# Interface mutations in a minibinder against an IrrE N-terminal-like domain-containing protein

A strand valine, with isoleucines nearby, lay at the heart of the modelled binding site on the target, an IrrE N-terminal-like domain-containing protein. Variants of a 76-residue helical minibinder were ranked against this site, each compared with the best design so far, the incumbent. All structures and binding outcomes were computed predictions, and none was measured.

Target sequence: MVSKQQIDLKIDELLRRYNTRDPFLIAEEKGIVVITENLGDIFGYYHKVSRIPIIHINERLSYQNQVFTCFHELGHAIFHPDENTPKLSLVSLCSEIRIEAEANYFATKFLIDGSHHDYYIQTKQELLQYYGIPKEMERFI

Starting binder sequence: GKEDLRILLKTFLKFLENNKDDPQRAKNFAAYFSSSYESPTDGEILATAFGIYFDLFMRGEPDKIDPDGMIEELAQ

In silico complex, binder last:
């Protein structure tokens, strides 16, 4: 089990270590293979083959959804590396399963860098739209 | 085992396709994982198979790639 405070500290550590909010670059630096391919209705998933961590992302997703998905799966690689993690899909964005909530929290918080303060944003949904975060993540902000 | 090698070879080839504008990046990535593989013998098989298919990919002949057959032949 990983607390929100522990996730926030990890995000700060990753930002200091890699100096980027690009999840594809972070994954590469951590030795994680990231591939994009047609996954039908699946957003993405994480698994290991012979101890090699692999993130799969659906090439049919918008760029913003690919970035969110990559952060979500990176969350699994960091916090749930040896667990049987579920595939992410449109239906499962609302999942209250603990490891999904942790991965979604990680992805959401990593994307919110404070740049929205330069703009007129009044609601949580406007904030999520600004960062390209799925609307279902409102519960984490 | 052979199944893991097949999956990894297919994965690395997909990575090459994703990075065709910088194929050296995919080559370096595959070399890293092959050289650090748990079984040095299997790592050599993976590196050899990927190298052959890297050359086919660069020549515009990716349809000639048969990862399952290649791993089977090299593992003999």
């Amino acid at each position: 089990m990983v607390s929100k405070q522990q996730i926030d500290l990890k995000i700060d550590e990753l930002l200091r270590r890699y100096n980027t909010r690009d999840p594809f670059l972070i994954a590469e630096e951590k030795g994680i293979v990231v591939i994009t391919e047609n996954l039908g209705d699946i957003f993405g998933y994480y698994h290991k083959v012979s101890r090699i961590p692999i993130i799969h992302i659906n090439e049919r997703l918008s760029y913003q959804n690919q970035v969110f998905t990559c952060f979500h799966e990176l969350g699994h690689a960091i916090f749930h590396p040896d667990e049987n993690t579920p595939k992410l899909s449109l239906v499962s964005l609302c999942s209250e399963i603990r490891i999904e909530a942790e991965a979604n929290y990680f992805a959401t918080k990593f994307l919110i860098d404070g740049s929205h303060h330069d703009y007129y944003i009044q609601t949580k949904q406007e904030l999520l739209q600004y960062y390209g975060i799925p609307k279902e993540m409102e519960r984490f902000i | 085992g052979k199944e893991d090698l097949r999956i990894l070879l297919k994965t690395f080839l997909k990575f090459l396709e994703n990075n065709k504008d910088d194929p050296q990046r995919a080559k370096n990535f595959a070399a890293y994982f092959s050289s650090s593989y748990e079984s040095p013998t299997d790592g050599e098989i993976l590196a050899t198979a990927f190298g052959i298919y890297f050359d086919l990919f660069m020549r515009g002949e990716p349809d000639k790639i048969d990862p399952d057959g290649m791993i089977e032949e090299l593992a003999q």

In the starting model, binder helices 1 and 2 covered target Val33, Ile35, Val49, Ile52 and Ile54. Around this hydrophobic patch, the binder made polar contacts with target Glu28, Thr36, Ser50 and Arg51.

## N18R and Y37F

The candidate carrying N18R and Y37F was a far poorer predicted binder than the start. Binder Asn18, in helix 1, had hydrogen-bonded to target Thr36, and binder Tyr37, in a loop, to target Ser50. Arginine is much longer than asparagine and phenylalanine lacks the tyrosine hydroxyl, so either could have broken a bond. The model could not place the candidate reliably.

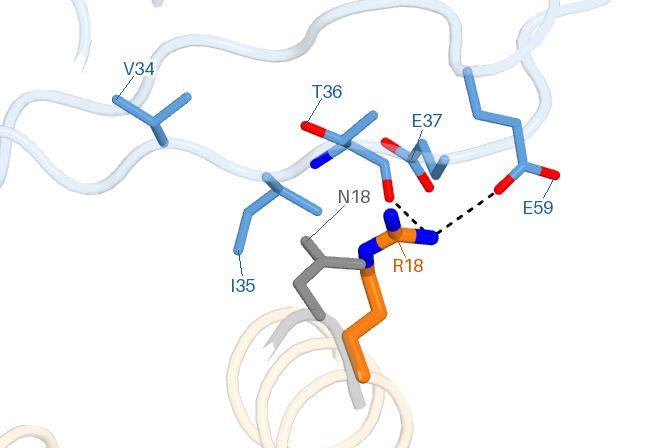
N18R is shown near target Ile35, Thr36 and Glu37, with the old side chain gray, the new one orange and target residues blue. Here and below, any dashes link polar atoms that lie close in one sampled model; the text goes by what most predictions agree on, which may be fewer bonds.

## N18F and E38D

Pairing N18F with E38D sharply reduced predicted binding. Phenylalanine could not reproduce the side-chain hydrogen bonds of binder Asn18, while shortening binder Glu38 may have strained its salt bridge to target Arg51. No dependable pose emerged, and the effects could not be separated.

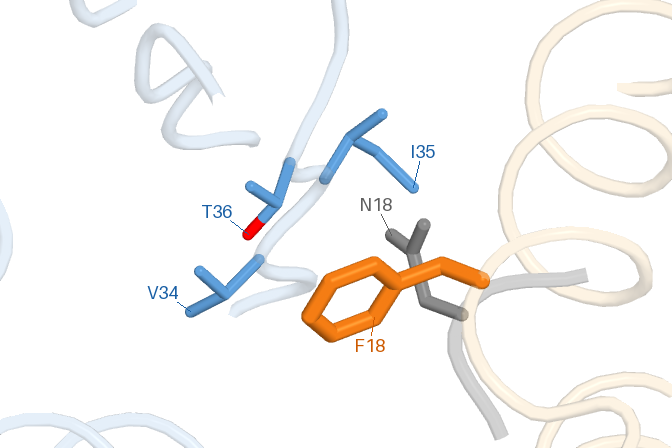
N18F is shown beside target Val34, Ile35 and Thr36.

## N18H and F29I

With N18H and F29I, the design was much less likely to bind, by the model, and its placement was uncertain. Histidine can form hydrogen bonds, but its ring may have fitted target Thr36 less well than an amide. Isoleucine also removed the aromatic ring that binder Phe29, in helix 2, had rested on target Val33.

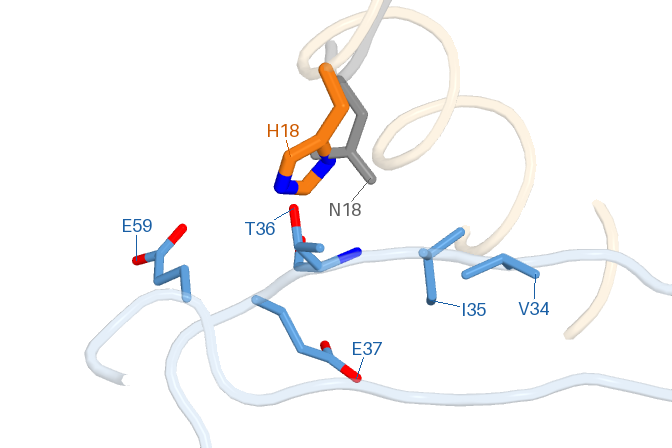
N18H is overlaid on the incumbent's pose near target Ile35, Thr36 and Glu37.

## T11W and K14W

T11W and K14W, both in helix 1, were together predicted to diminish binding greatly. Binder Thr11 had sat against target Ile35 and Ile54, and binder Lys14 against target Ile35 and Glu37. The indole rings may have been too bulky for the space between helix and strands, although there was no trustworthy pose to confirm this.

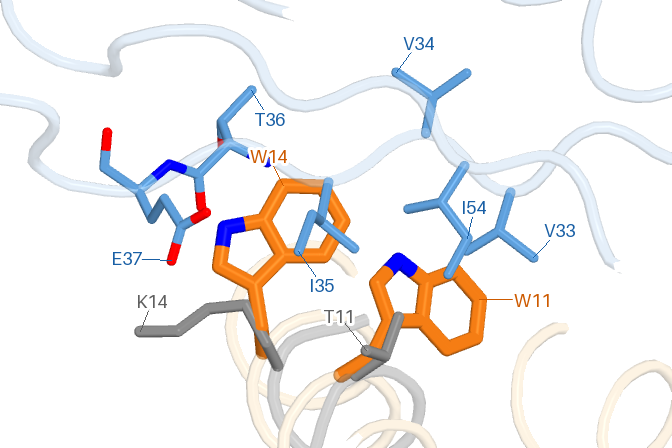
T11W and K14W are overlaid on the incumbent's pose near target Ile35, Glu37 and Ile54.

## R25S

R25S alone gave a far poorer predicted binder. Binder Arg25, in helix 2, had formed a salt bridge with Glu28 on a target helix. Serine has neither the charge nor the reach for that pairing, which may explain why the candidate found no convincing position. The start remained the incumbent.

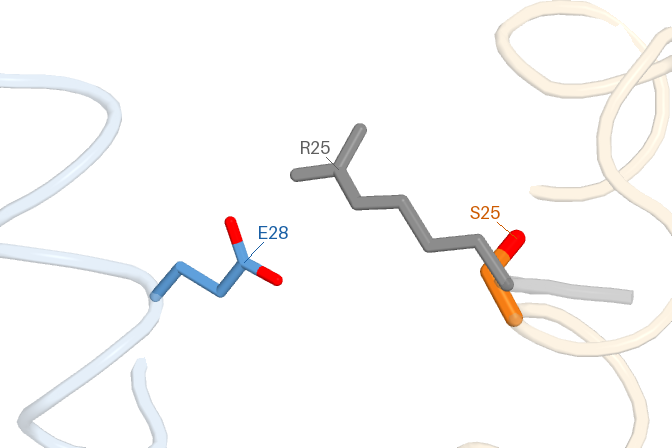
R25S is shown opposite target Glu28.

## Y37L

Y37L greatly improved predicted binding, and this candidate became the incumbent. Binder Tyr37 had leaned on target Ser50 and hydrogen-bonded to it, whereas leucine only grazed target Ser50 and Ile52. The hydrogen bond was evidently dispensable. A smaller aliphatic side chain may have suited the edge of the hydrophobic patch, but such light contacts did not explain the size of the gain.

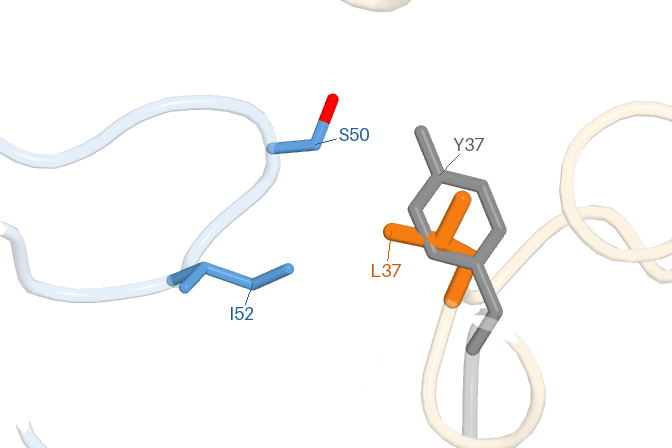
Y37L is shown beside target Ser50 and Ile52.

## L8S and L37M

Adding L8S and L37M made the design much less likely to bind, by the model. Binder Leu8, in helix 1, had nestled against target Val49 and Ile52, a nonpolar surface that a small, polar serine would cover poorly. Methionine replaced binder Leu37 at the same time, however, and no reliable pose was obtained, so the loss could not be assigned to either mutation.

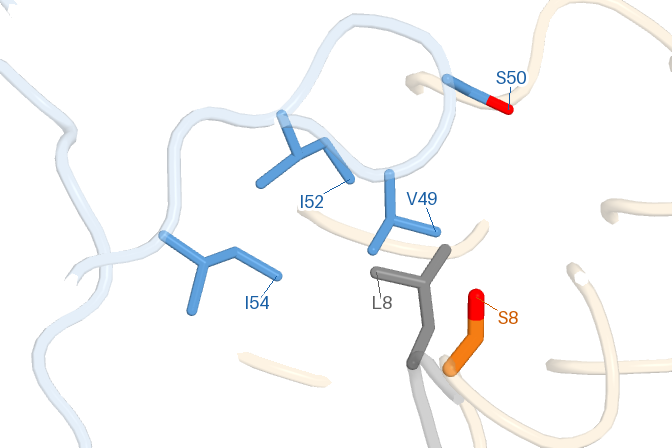
L8S is shown near target Val49, Ser50, Ile52 and Ile54.

## F12L and S36N

F12L with S36N yielded a better predicted binder, and both mutations were carried forward. In helix 1, binder Phe12 had brushed target Ile52, while leucine made no consistent contact. In helix 2, binder Asn36 gained a light touch on the same isoleucine, which serine had lacked.

The clearer changes lay elsewhere: binder Thr11 and Phe15 now met target Val33, and binder Phe29 reached target Gly31. The pair may therefore have helped by letting the helices settle differently on the patch.

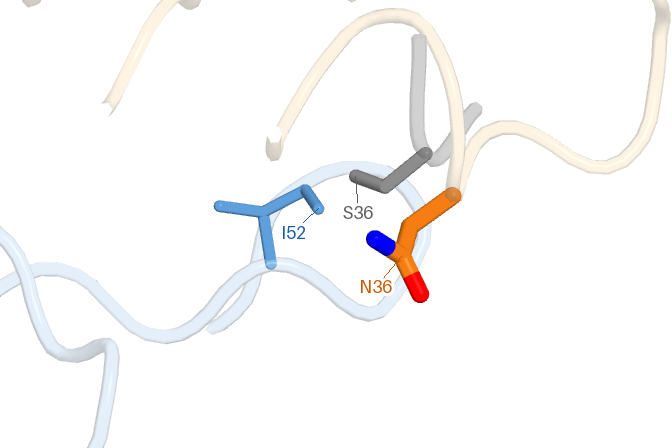
S36N is shown beside target Ile52.

## Y32R and F33V

Y32R and F33V, neighbours in helix 2, were predicted to boost binding and joined the incumbent. Binder Tyr32 had only skimmed target Gly31, whereas arginine hydrogen-bonded to the backbone of target Glu28 and Glu29. Carbonyls near the end of a helix are natural partners for its guanidinium group.

Valine at binder position 33 kept the contacts that phenylalanine had made with target Val33 and Ile52. Binder Leu12 now lay against target Val33 and binder Leu37 against target Ile52, while binder Phe15 left target Ile35. The gain could have come from the new bonds, the repacking or both.

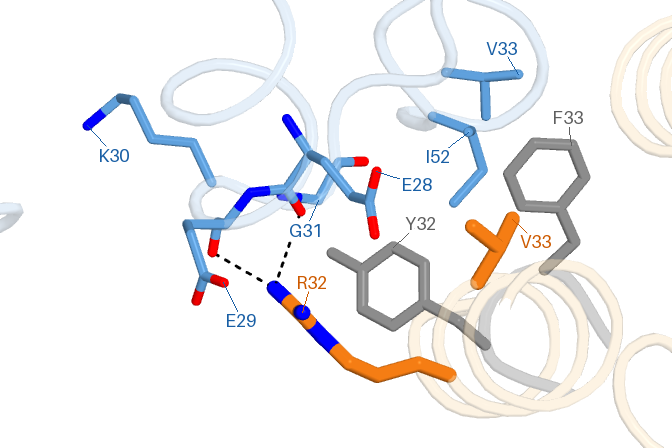
F33V and Y32R are shown with target Glu28, Glu29, Gly31, Val33 and Ile52.

## I7Y and R25H

After I7Y and R25H, predicted binding was essentially unchanged, and neither was kept. Binder Ile7, in helix 1, had contacted target Val49. Tyrosine retained that contact, added packing with target His47 and Ile54, and hydrogen-bonded to target His47 and His56. Binder His25 held target Glu28 through a hydrogen bond and packing in place of the salt bridge, and binder Thr11 lost target Val33. Gains and losses may have cancelled, or both mutations may have been neutral.

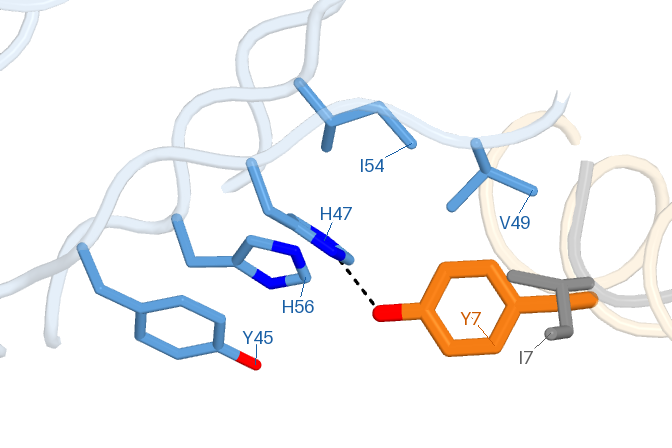
I7Y is shown among target His47, Val49, Ile54 and His56.

## R25Y and N36W

The combination of R25Y and N36W strongly reduced predicted binding. Binder Tyr25 traded the salt bridge for a hydrogen bond and packing with target Glu28, much as histidine had. Binder Trp36 pressed against target Gly31 and Ile52, where asparagine had made little contact.

Meanwhile, binder Thr11, Leu12 and Phe15 all lost target Val33, with the phenylalanine shifting to target Ile35. The added bulk on helix 2 may have displaced helix 1 from the centre of the site.

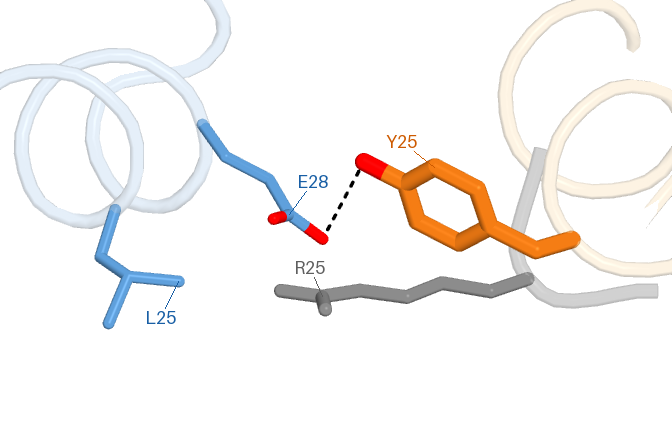
R25Y is shown near target Leu25 and Glu28.

## N36L

N36L left predicted binding about the same, so the incumbent stood. Like asparagine, leucine made only glancing contact with target Ile52. Extra hydrophobicity probably offered little at a position so loosely engaged with the target.

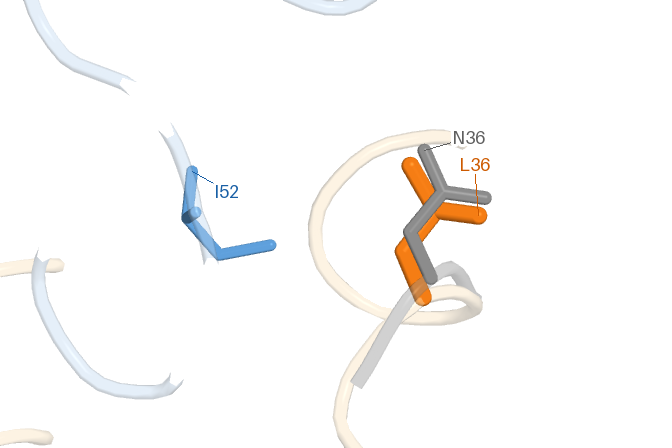
N36L is shown beside target Ile52.

## L8P

The L8P candidate was far less likely to bind, by the model, and could not be positioned with confidence. Proline removed the leucine side chain that had covered target Val49 and Ile52. It also lacks the backbone amide hydrogen used in helical bonding, so it may have distorted binder helix 1 as well.

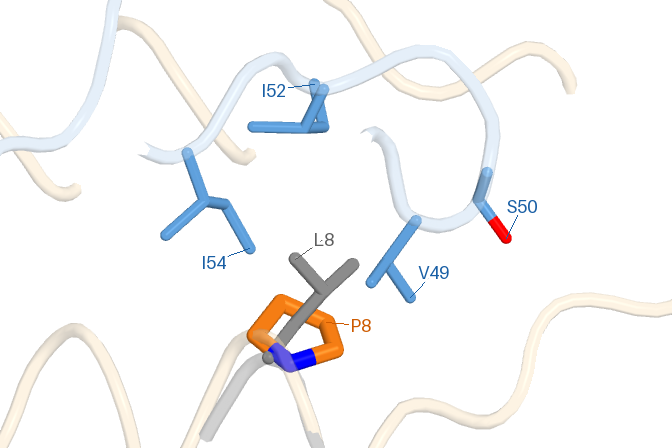
L8P is overlaid on the incumbent's pose near target Val49, Ile52 and Ile54.

## Y53G

Y53G improved predicted binding and was carried forward. Neither tyrosine nor glycine at this helix 3 position made a persistent contact with the target, and binder Arg32 lost its hydrogen bond to the backbone of target Glu28. The contacts did not explain the improvement, although an indirect effect on the packing of the binder's own helices was possible.

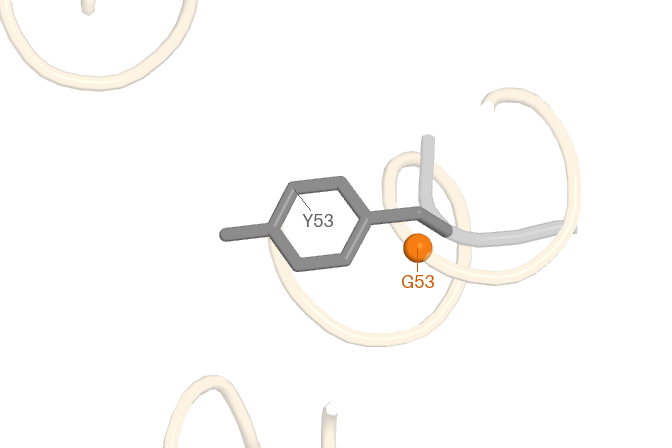
Y53G is shown with no target residue close enough to be drawn.

## T11V and F29M

With T11V and F29M, the candidate was about as likely to bind as the incumbent, by the model, and was not retained. Valine, similar in shape to threonine, kept the contacts of binder position 11 with target Val33, Ile35 and Ile54. Binder Phe29 had spanned target Glu28, Gly31, Ile32 and Val33, of which methionine held only the last. Binder residues 12, 15 and 33 lost target Val33, while binder Phe15 regained target Ile35, so some rearrangement of the centre appeared tolerable.

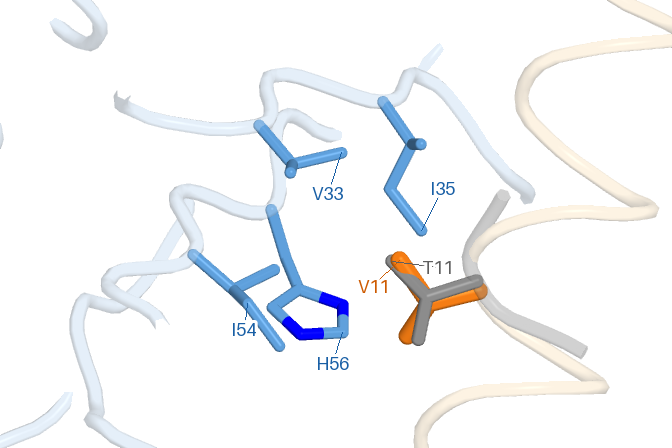
T11V is shown among target Val33, Ile35, Ile54 and His56.

## N18T

N18T was predicted to diminish binding severely. Binder Asn18 had packed against target Thr36 and hydrogen-bonded to its backbone and side chain, whereas threonine scarcely reached target Ile35 and Thr36. Binder Arg32 recovered its bond to the backbone of target Glu28, but this did not compensate. As a lone mutation, N18T suggested that the reach and geometry of the amide mattered, consistent with the paired candidates carrying arginine, phenylalanine or histidine here.

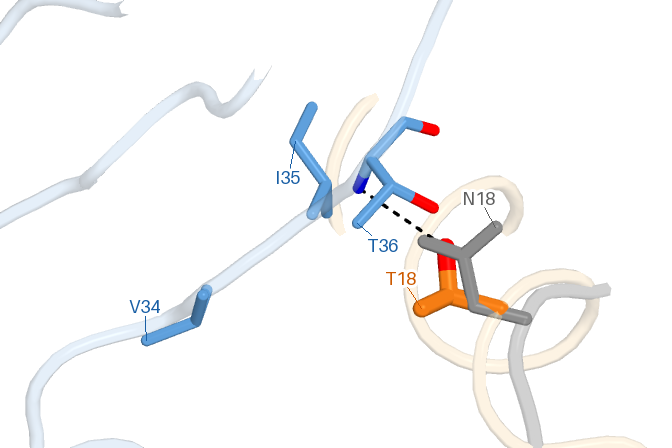
N18T is shown beside target Val34, Ile35 and Thr36.

## V33I and E38W

V33I with E38W made no appreciable difference to predicted binding, and the incumbent was kept. Binder Ile33 preserved the contacts with target Val33 and Ile52 and added target Gly31. Binder Trp38 still lay against target Arg51 but gave up the salt bridge, while binder Arg32 again bonded to the backbone of target Glu28. The charge pair thus seemed replaceable, at least alongside these other changes.

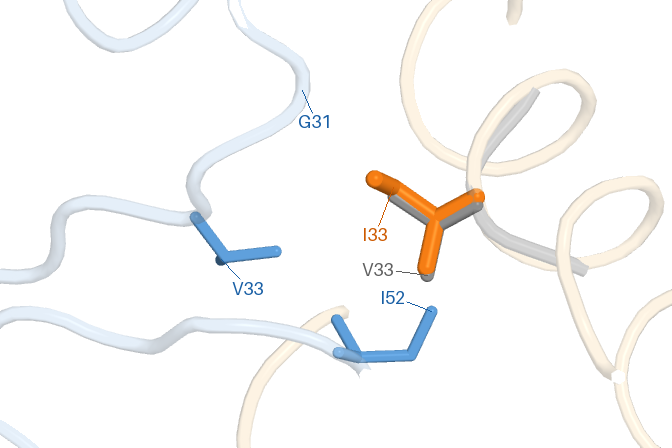
V33I is shown near target Gly31, Val33 and Ile52.

## The final design and the target's preferences

The best design overall carried F12L, Y32R, F33V, S36N, Y37L and Y53G. It was a far better predicted binder than the start, with a confidently modelled interface.

Final binder sequence: GKEDLRILLKTLLKFLENNKDDPQRAKNFAARVSSNLESPTDGEILATAFGIGFDLFMRGEPDKIDPDGMIEELAQ

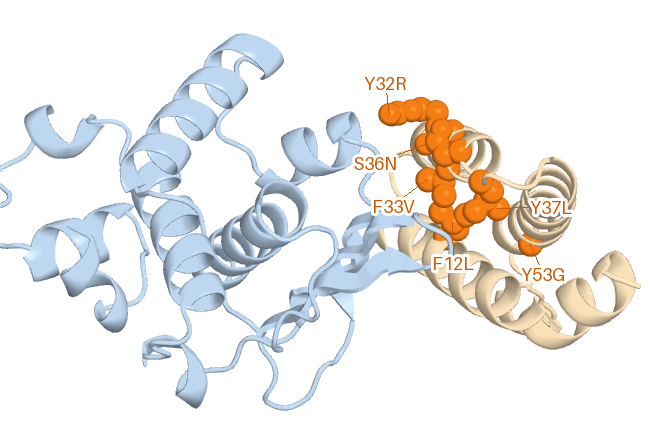
The final complex is shown with the target pale blue, the binder pale orange and side chains that differ from the start as orange spheres.

The predictions favored a largely nonpolar face, formed by binder positions 7, 8, 11, 12, 15, 29, 33 and 37, over the target's strand valines and isoleucines. Moderately sized side chains suited much of it: leucine at binder positions 8, 12 and 37, threonine or valine at 11, and valine or isoleucine at 33, alongside phenylalanines at 15 and 29.

At the rim, the predictions favored binder Asn18 against target Thr36 and binder Arg25 against target Glu28, although histidine was tolerated in place of that arginine in one pair. Binder Asp4, Lys14 and Glu38 completed the rim against target Ser50, Glu37 and Arg51, respectively. Away from the interface, glycine was preferred to tyrosine at binder position 53.

Single mutations argued against threonine at binder position 18, serine at 25 and proline at 8. Paired mutations argued, less directly, against other replacements of binder Asn18, serine at 8, tryptophans at 11 and 14, and large aromatic residues at 25 and 36 together.